Q: A tyrosine on one of the target's helices sits in the middle of this site. The target is a TNase-like domain-containing protein from a Gemmatimonadaceae bacterium, possibly one domain of it, and the binder is a 65-residue minibinder.

Target: MPYAKFPPPEWYWRFPVREYVRALDGDTFRVLIDQGDSDYSMVTVRLEGIDCYELGDPNGKGIEAAAFADYRMLAARSITIETTDARERYTFGRYRGLVFCDGKNLADLLRAAGYEKPGDSA

Starting binder: MARNGRLTPEDLERIRAFDGSSAERLALARRLAGVNSVAYARDGPDFDEADERFAENLRAIRELR

Predicted starting complex, target first:
Amino acid sequence: MPYAKFPPPEWYWRFPVREYVRALDGDTFRVLIDQGDSDYSMVTVRLEGIDCYELGDPNGKGIEAAAFADYRMLAARSITIETTDARERYTFGRYRGLVFCDGKNLADLLRAAGYEKPGDSA
Amino acid sequence: MARNGRLTPEDLERIRAFDGSSAERLALARRLAGVNSVAYARDGPDFDEADERFAENLRAIRELR
């Protein structure tokens, strides 16, 4: 009766970003992450918890959102990614997770700057 | 010349003289605003101030037409 399985973690894979490449849009980024033991992965990360204006937004808010995110990522001295499930990267070939710039949640920064699409929670 | 995080007169002239599509000109303007805001944020002011300055630059770019 071996007990070889553990429950999956709640959400706690935390990877330092070794290299920030660029913002694809306001909530999607290309980064090189440090997975430990000299393992690095070039990945695309989709921000969880926010839906920014699309790049095609007729008022230009999507392009502005991408520019704001790019500015914050380039200004950060430290960037980390938290993901709740490594299997999320198999959905459309992307990680989904939180991105922290100097300990601040980037989704919160984008929302505070006005780049979240109007909600449909009405 | 990103002393206060605002687009410099040189930046504005470069944007205005850009010979390309309106979308390309706006992309240049936003990139220059980003460079100035990164420099401003790293020179010591609170990120709240730098974020506000970045938003001001984007607003000014929208009004350039």

How do they meet?

A: Every structure and change in binding here is a computer prediction, not a measurement. Binder Ser37 and Val38 on helix 2, and Asp51 and Phe54 on helix 3, surround that tyrosine, target Tyr71. Binder Arg30 and Arg62 form salt bridges with target Glu64, and binder Arg42 hydrogen-bonds to the backbone of target Leu74. Each mutant is compared with the parent, the best binder so far.

Q: What do the binder changes V38I and L58I do?

A: The modelled interaction stays about the same, so the parent is kept. Ile38 covers target Tyr71, Leu74 and Ala75 as valine does, and Ile58, on helix 3, rests against target Glu64 as leucine does. Both changes preserve hydrophobic character, and binder Phe47 now also reaches Tyr71.

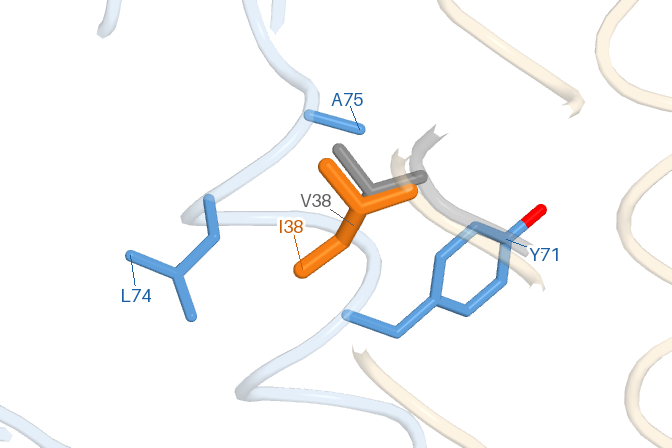
V38I beside target Tyr71, Leu74 and Ala75, with the old side chain gray, the new one orange and target residues blue. These views use one predicted model apiece and draw its polar contacts as dashes; some don't hold up in repeat predictions, and the text doesn't count them.

Q: And R30A with V38I?

A: The modelled interaction gets weaker, with no reliable bound structure. Alanine cannot reproduce Arg30's salt bridge to target Glu64 or its reach across Ile63, but either change could be responsible.

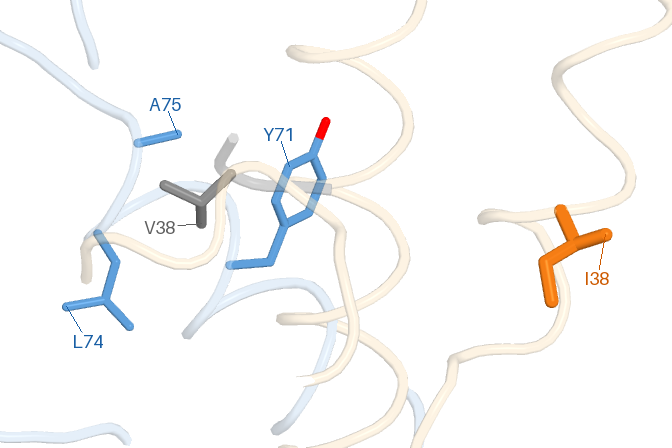
V38I overlaid on the parent's pose, near target Tyr71, Leu74 and Ala75.

Q: How about R30A with A41I?

A: This also weakens the modelled interaction. Binder Ala41, on helix 2, only grazes target Ala75, and a branched side chain might crowd that spot. The mutant's placement is too uncertain to tell.

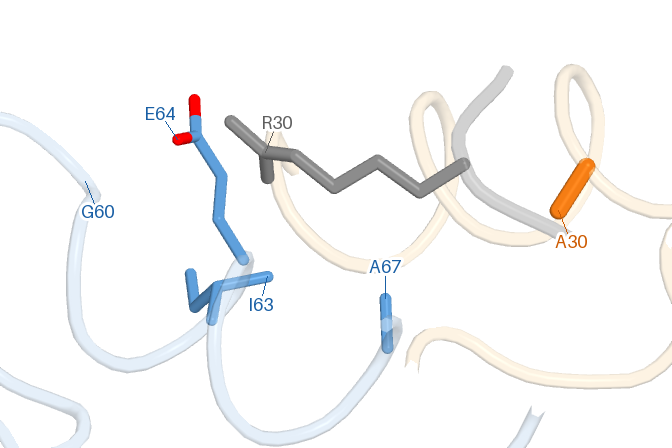
R30A overlaid on the parent's pose, near target Gly60, Ile63, Glu64 and Ala67.

Q: What comes of R31L, A41S and F47V?

A: A weaker modelled interaction, without a dependable pose. In the parent, Arg31 on helix 2 brushes target Asp70 and Ala41 is similarly peripheral, while Phe47 on helix 3 lies against target Arg72 and Ala75. Valine may be too short to cover that surface.

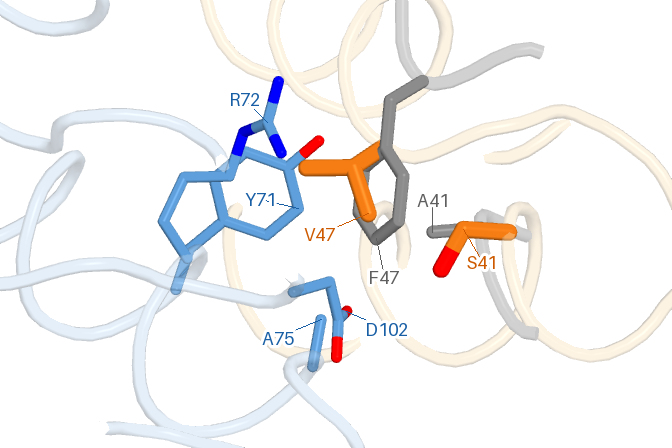
F47V and A41S overlaid on the parent's pose, near target Tyr71, Arg72 and Ala75.

Q: What about D51I and R62N, both on helix 3?

A: The modelled interaction weakens, and the pose is unresolved. Binder Asp51 hydrogen-bonds to target Tyr71 and pairs with Arg72, while binder Arg62 pairs with target Glu64. Neither replacement is charged, so losing those salt bridges is a plausible cause.

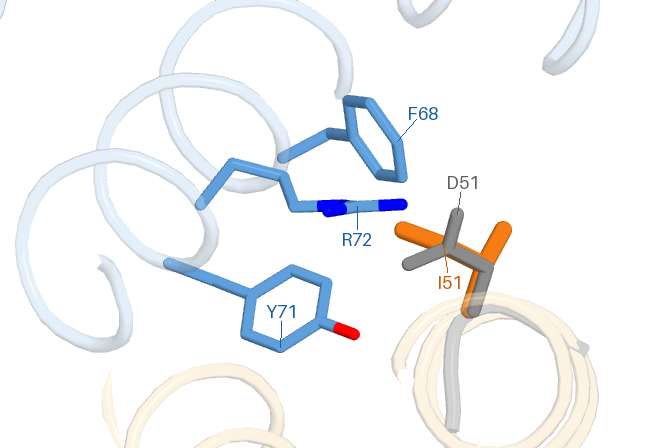
D51I overlaid on the parent's pose, near target Phe68, Tyr71 and Arg72.

Q: And G34K, D51M and F54W?

A: Again the modelled interaction gets weaker, with no trustworthy pose. Lysine adds bulk where binder Gly34 on helix 2 skims target Tyr71, and methionine lacks Asp51's carboxylate. Tryptophan may overfill Phe54's place against target Ala67, Phe68 and Tyr71.

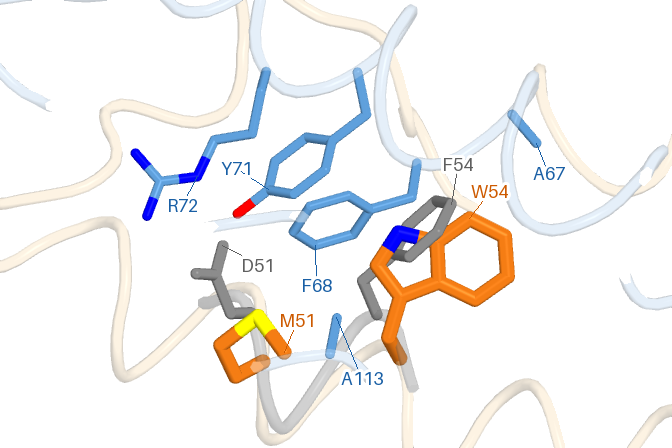
D51M and F54W overlaid on the parent's pose, near target Ala67, Phe68, Tyr71 and Arg72.

Q: What happens when R30A is paired with L58I?

A: The modelled interaction gets much stronger, and this mutant becomes the parent. Ala30 gives up the salt bridge and only brushes target Ile63 and Ala67, while Ile58 stays against Glu64. Binder Leu26 gains contact with target Gly60, and binder Phe54 with target Tyr115, so the helices may settle better. Each change has appeared in other pairings without a gain, so neither earns the credit alone.

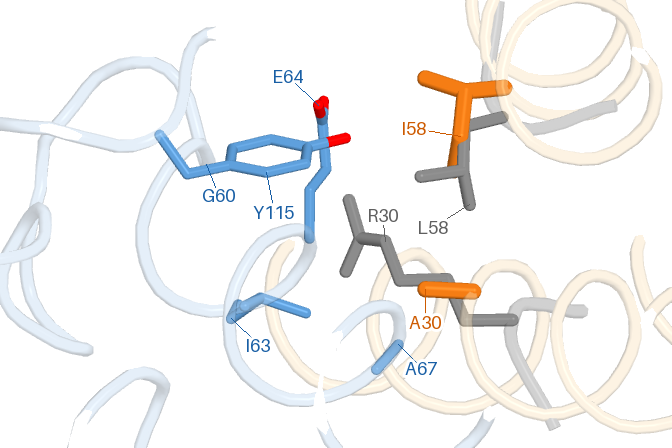
R30A and L58I beside target Gly60, Ile63, Glu64, Ala67 and Tyr115.

Q: From that parent, what do A30W, V38L and F54K do?

A: They make the modelled interaction much weaker, and no clear pose emerges. Tryptophan needs far more room than Ala30, and leucine reshapes the side chain facing target Tyr71 and Ala75. Lysine puts a charge into Phe54's largely aromatic surroundings, probably at a cost.

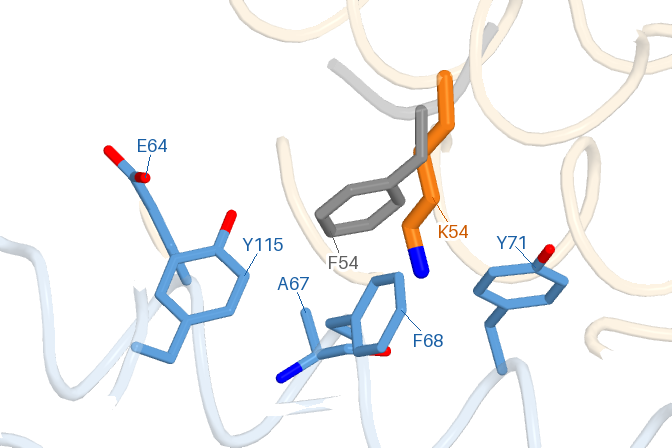
F54K overlaid on the parent's pose, near target Ala67, Phe68, Tyr71 and Tyr115.

Q: And V38T, R42F and A50R?

A: The modelled interaction weakens sharply, leaving the placement uncertain. Threonine brings a hydroxyl to a hydrophobic contact, and phenylalanine cannot supply Arg42's hydrogen bond to the target backbone. Arginine adds a long, charged side chain where Ala50 on helix 3 meets target Tyr71. Any of these could contribute.

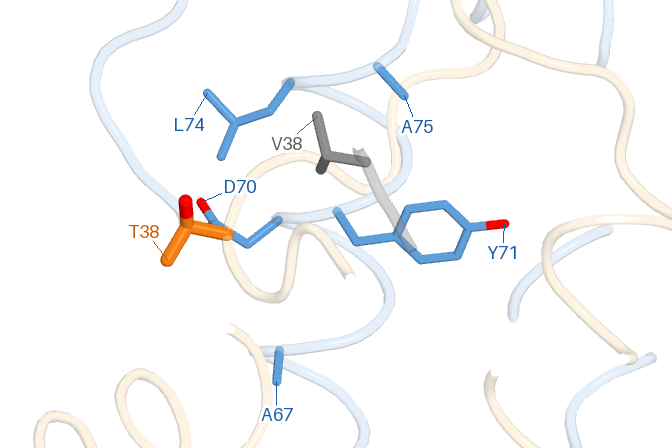
V38T overlaid on the parent's pose, near target Tyr71, Leu74 and Ala75.

Q: What about A23R, F54M and I58E?

A: The modelled interaction is far weaker, with no settled pose. Binder Ala23, on helix 2, has only a glancing contact with target Ile63. Likelier causes are the loss of Phe54's ring and the negative charge that Glu58 would place beside target Glu64.

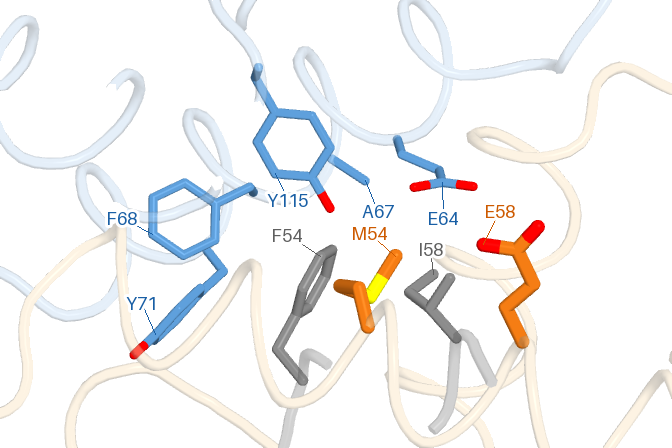
F54M and I58E overlaid on the parent's pose, near target Glu64, Ala67, Phe68 and Tyr71.

Q: How does F47V, D51E and F54Y fare?

A: It gives a much weaker modelled interaction and an unreliable pose. Glutamate keeps Asp51's charge but is longer, and tyrosine keeps Phe54's ring but adds a hydroxyl. The fit around target Phe68, Tyr71 and Arg72 may demand exact geometry, though shrinking Phe47 could also matter.

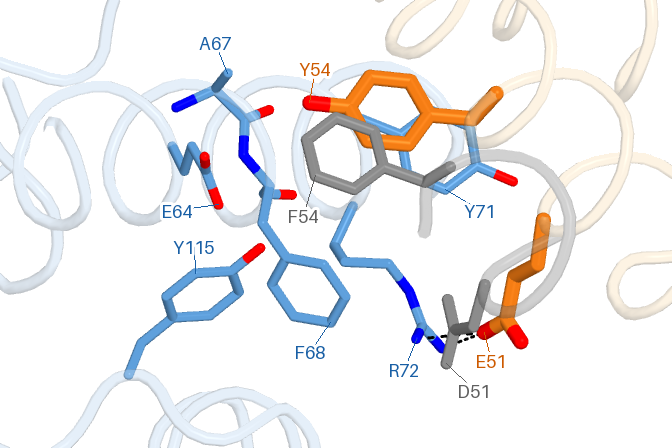
F54Y and D51E beside target Ala67, Phe68, Tyr71 and Arg72.

Q: And R31V, A50V and F54M?

A: Here too the modelled interaction gets much weaker, without a credible pose. Binder Arg31 is marginal, now grazing target Ala67. Valine suits a helix less well than Ala50 does, and flexible methionine may be a poor substitute for Phe54's flat ring against the target's aromatics.

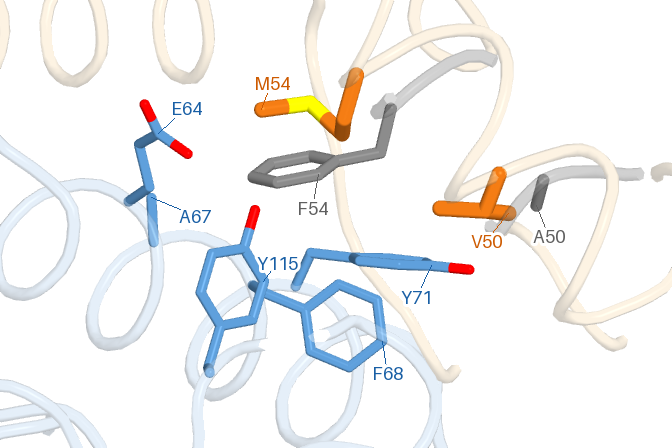
F54M and A50V overlaid on the parent's pose, near target Ala67, Phe68, Tyr71 and Tyr115.

Q: What do S37I, V38I and F47P do?

A: The modelled interaction gets far weaker. Both isoleucines still meet target Tyr71, with Ile38 trading Ala75 for Leu74. Pro47 loses phenylalanine's packing and merely skims target Arg72 and Lys104, and binder Ala50 comes away from Tyr71. Proline may disturb this end of helix 3.

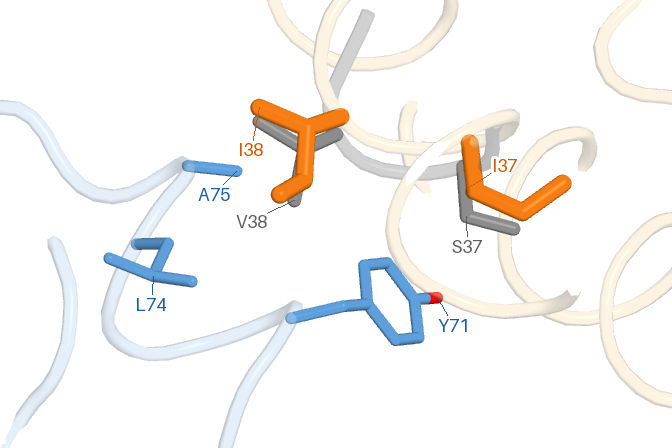
V38I and S37I beside target Tyr71, Leu74 and Ala75.

Q: And L26R, S37Q and I58T?

A: A large weakening of the modelled interaction follows, and the pose is in doubt. Binder Leu26 on helix 2 covers target Gly60 and Ile63, a nonpolar patch that probably suits arginine poorly. Glutamine is bulkier than Ser37 beside target Tyr71, and threonine offers Glu64 less packing surface than Ile58.

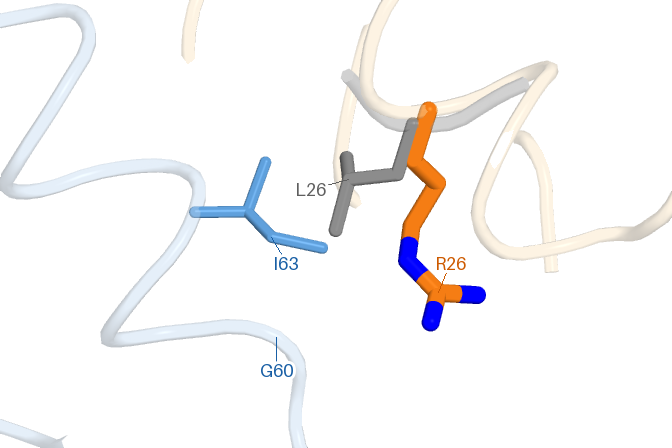
L26R overlaid on the parent's pose, near target Gly60 and Ile63.

Q: What about R3P, L28F and V35E?

A: The modelled interaction gets stronger, and all three are carried forward. Position 3 is in a binder loop, and 28 and 35 are on helix 2. None touches the target consistently before or after, so the contacts do not explain the gain.

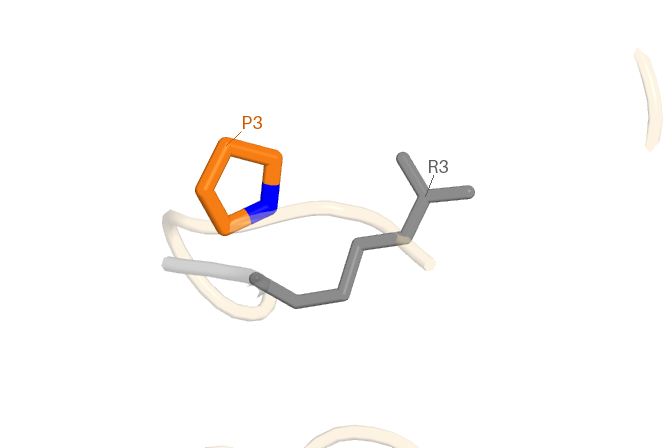
R3P, with no target residue close enough to be drawn.

Q: What do A23M and F54N do to this parent?

A: They leave the modelled interaction much weaker. Met23 makes fuller contact with target Ile63 than alanine does. Asn54, however, keeps only Tyr71, losing target Ala67, Phe68 and Tyr115. The small polar side chain seems unable to fill the space the ring leaves.

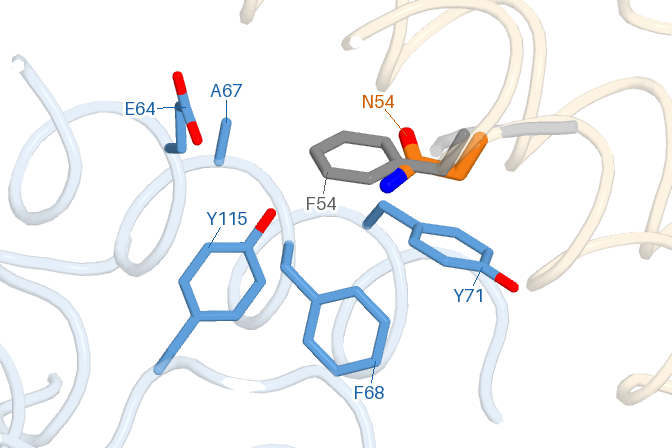
F54N beside target Ala67, Phe68, Tyr71 and Tyr115.

Q: And L26F, F47E and A50W?

A: The modelled interaction strengthens, making this the new parent. Phe26 keeps target Gly60 and Ile63 and extends to Glu64. Glu47 gives up Tyr71 and Ala75 but lies against target Arg72 and Lys104, forming a salt bridge with Arg72. Trp50 rests on Tyr71 and adds a hydrogen bond to it involving the backbone, while binder Val38 loses Ala75. Broader packing and matched charges may both help.

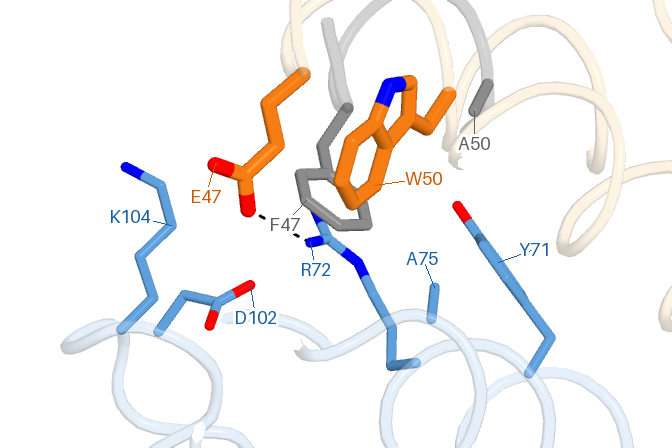
F47E and A50W beside target Tyr71, Arg72, Ala75 and Lys104.

Q: How about A30H, V38I and I58H?

A: The modelled interaction becomes far weaker, with no convincing pose. Polar histidine rings may fit badly where Ala30 brushes target Ile63 and Ala67 and where Ile58 meets Glu64. The extra bulk of Ile38 near target Tyr71 and Leu74 cannot be ruled out.

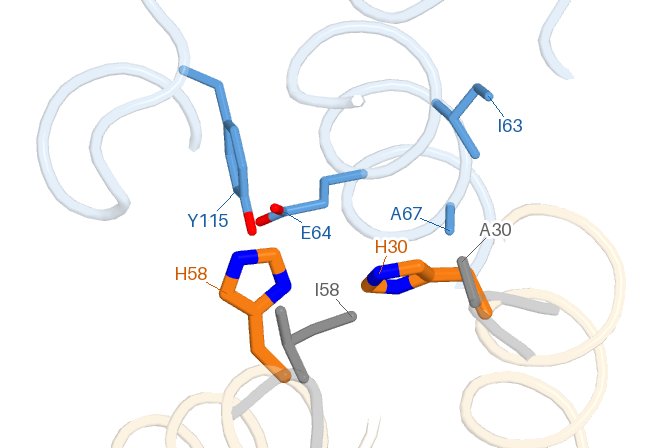
A30H and I58H overlaid on the parent's pose, near target Ile63, Glu64, Ala67 and Tyr115.

Q: And F26L, V38I and E47S?

A: The modelled interaction gets weaker, so the parent stays. Leu26 no longer reaches target Glu64, and Ser47 loses the salt bridge, only grazing Arg72 and Lys104. Ile38 adds target Ala75, which apparently does not make up for those losses.

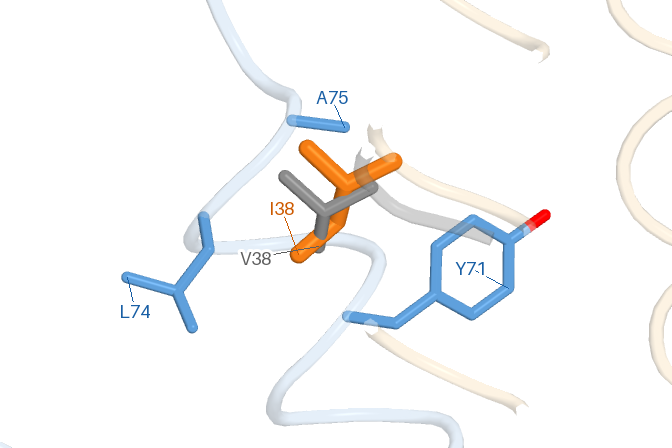
V38I beside target Tyr71, Leu74 and Ala75.

Q: Which design comes out best overall?

A: The one carrying R3P, L26F, L28F, R30A, V35E, F47E, A50W and L58I. Its modelled interaction is much stronger than the starting binder's, and its interface is predicted with confidence.

Final binder: MAPNGRLTPEDLERIRAFDGSSAERFAFAARLAGENSVAYARDGPDEDEWDERFAENIRAIRELR

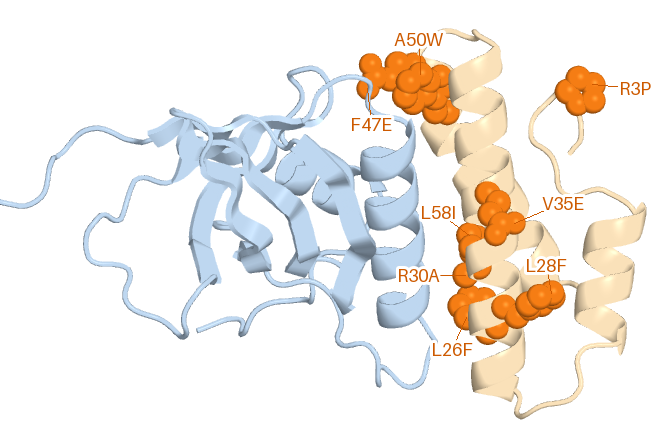
The final complex, with the target pale blue, the binder pale orange and side chains that differ from the start as orange spheres.

Q: What does this target want from a binder?

A: The predictions favor enclosing target Tyr71 with binder Ser37, Val38, Trp50, Asp51 and Phe54, the last also covering target Ala67 and Phe68. They favor acidic side chains at binder 47 and 51, facing target Arg72, and arginines at 42 and 62, for the target's Leu74 backbone and Glu64. Around target Ile63 and Glu64, they favor nonpolar residues: an aromatic at binder 26, alanine at 30 when paired with isoleucine at 58.

Every mutant that replaces Phe54 or Asp51 has a weaker modelled interaction. So does each with a large ring at 30, a polar residue at 58, arginine at 26 or proline at 47, and isoleucine at 38 never features in a gain. Because changes always come in groups, these preferences are inferences from combinations.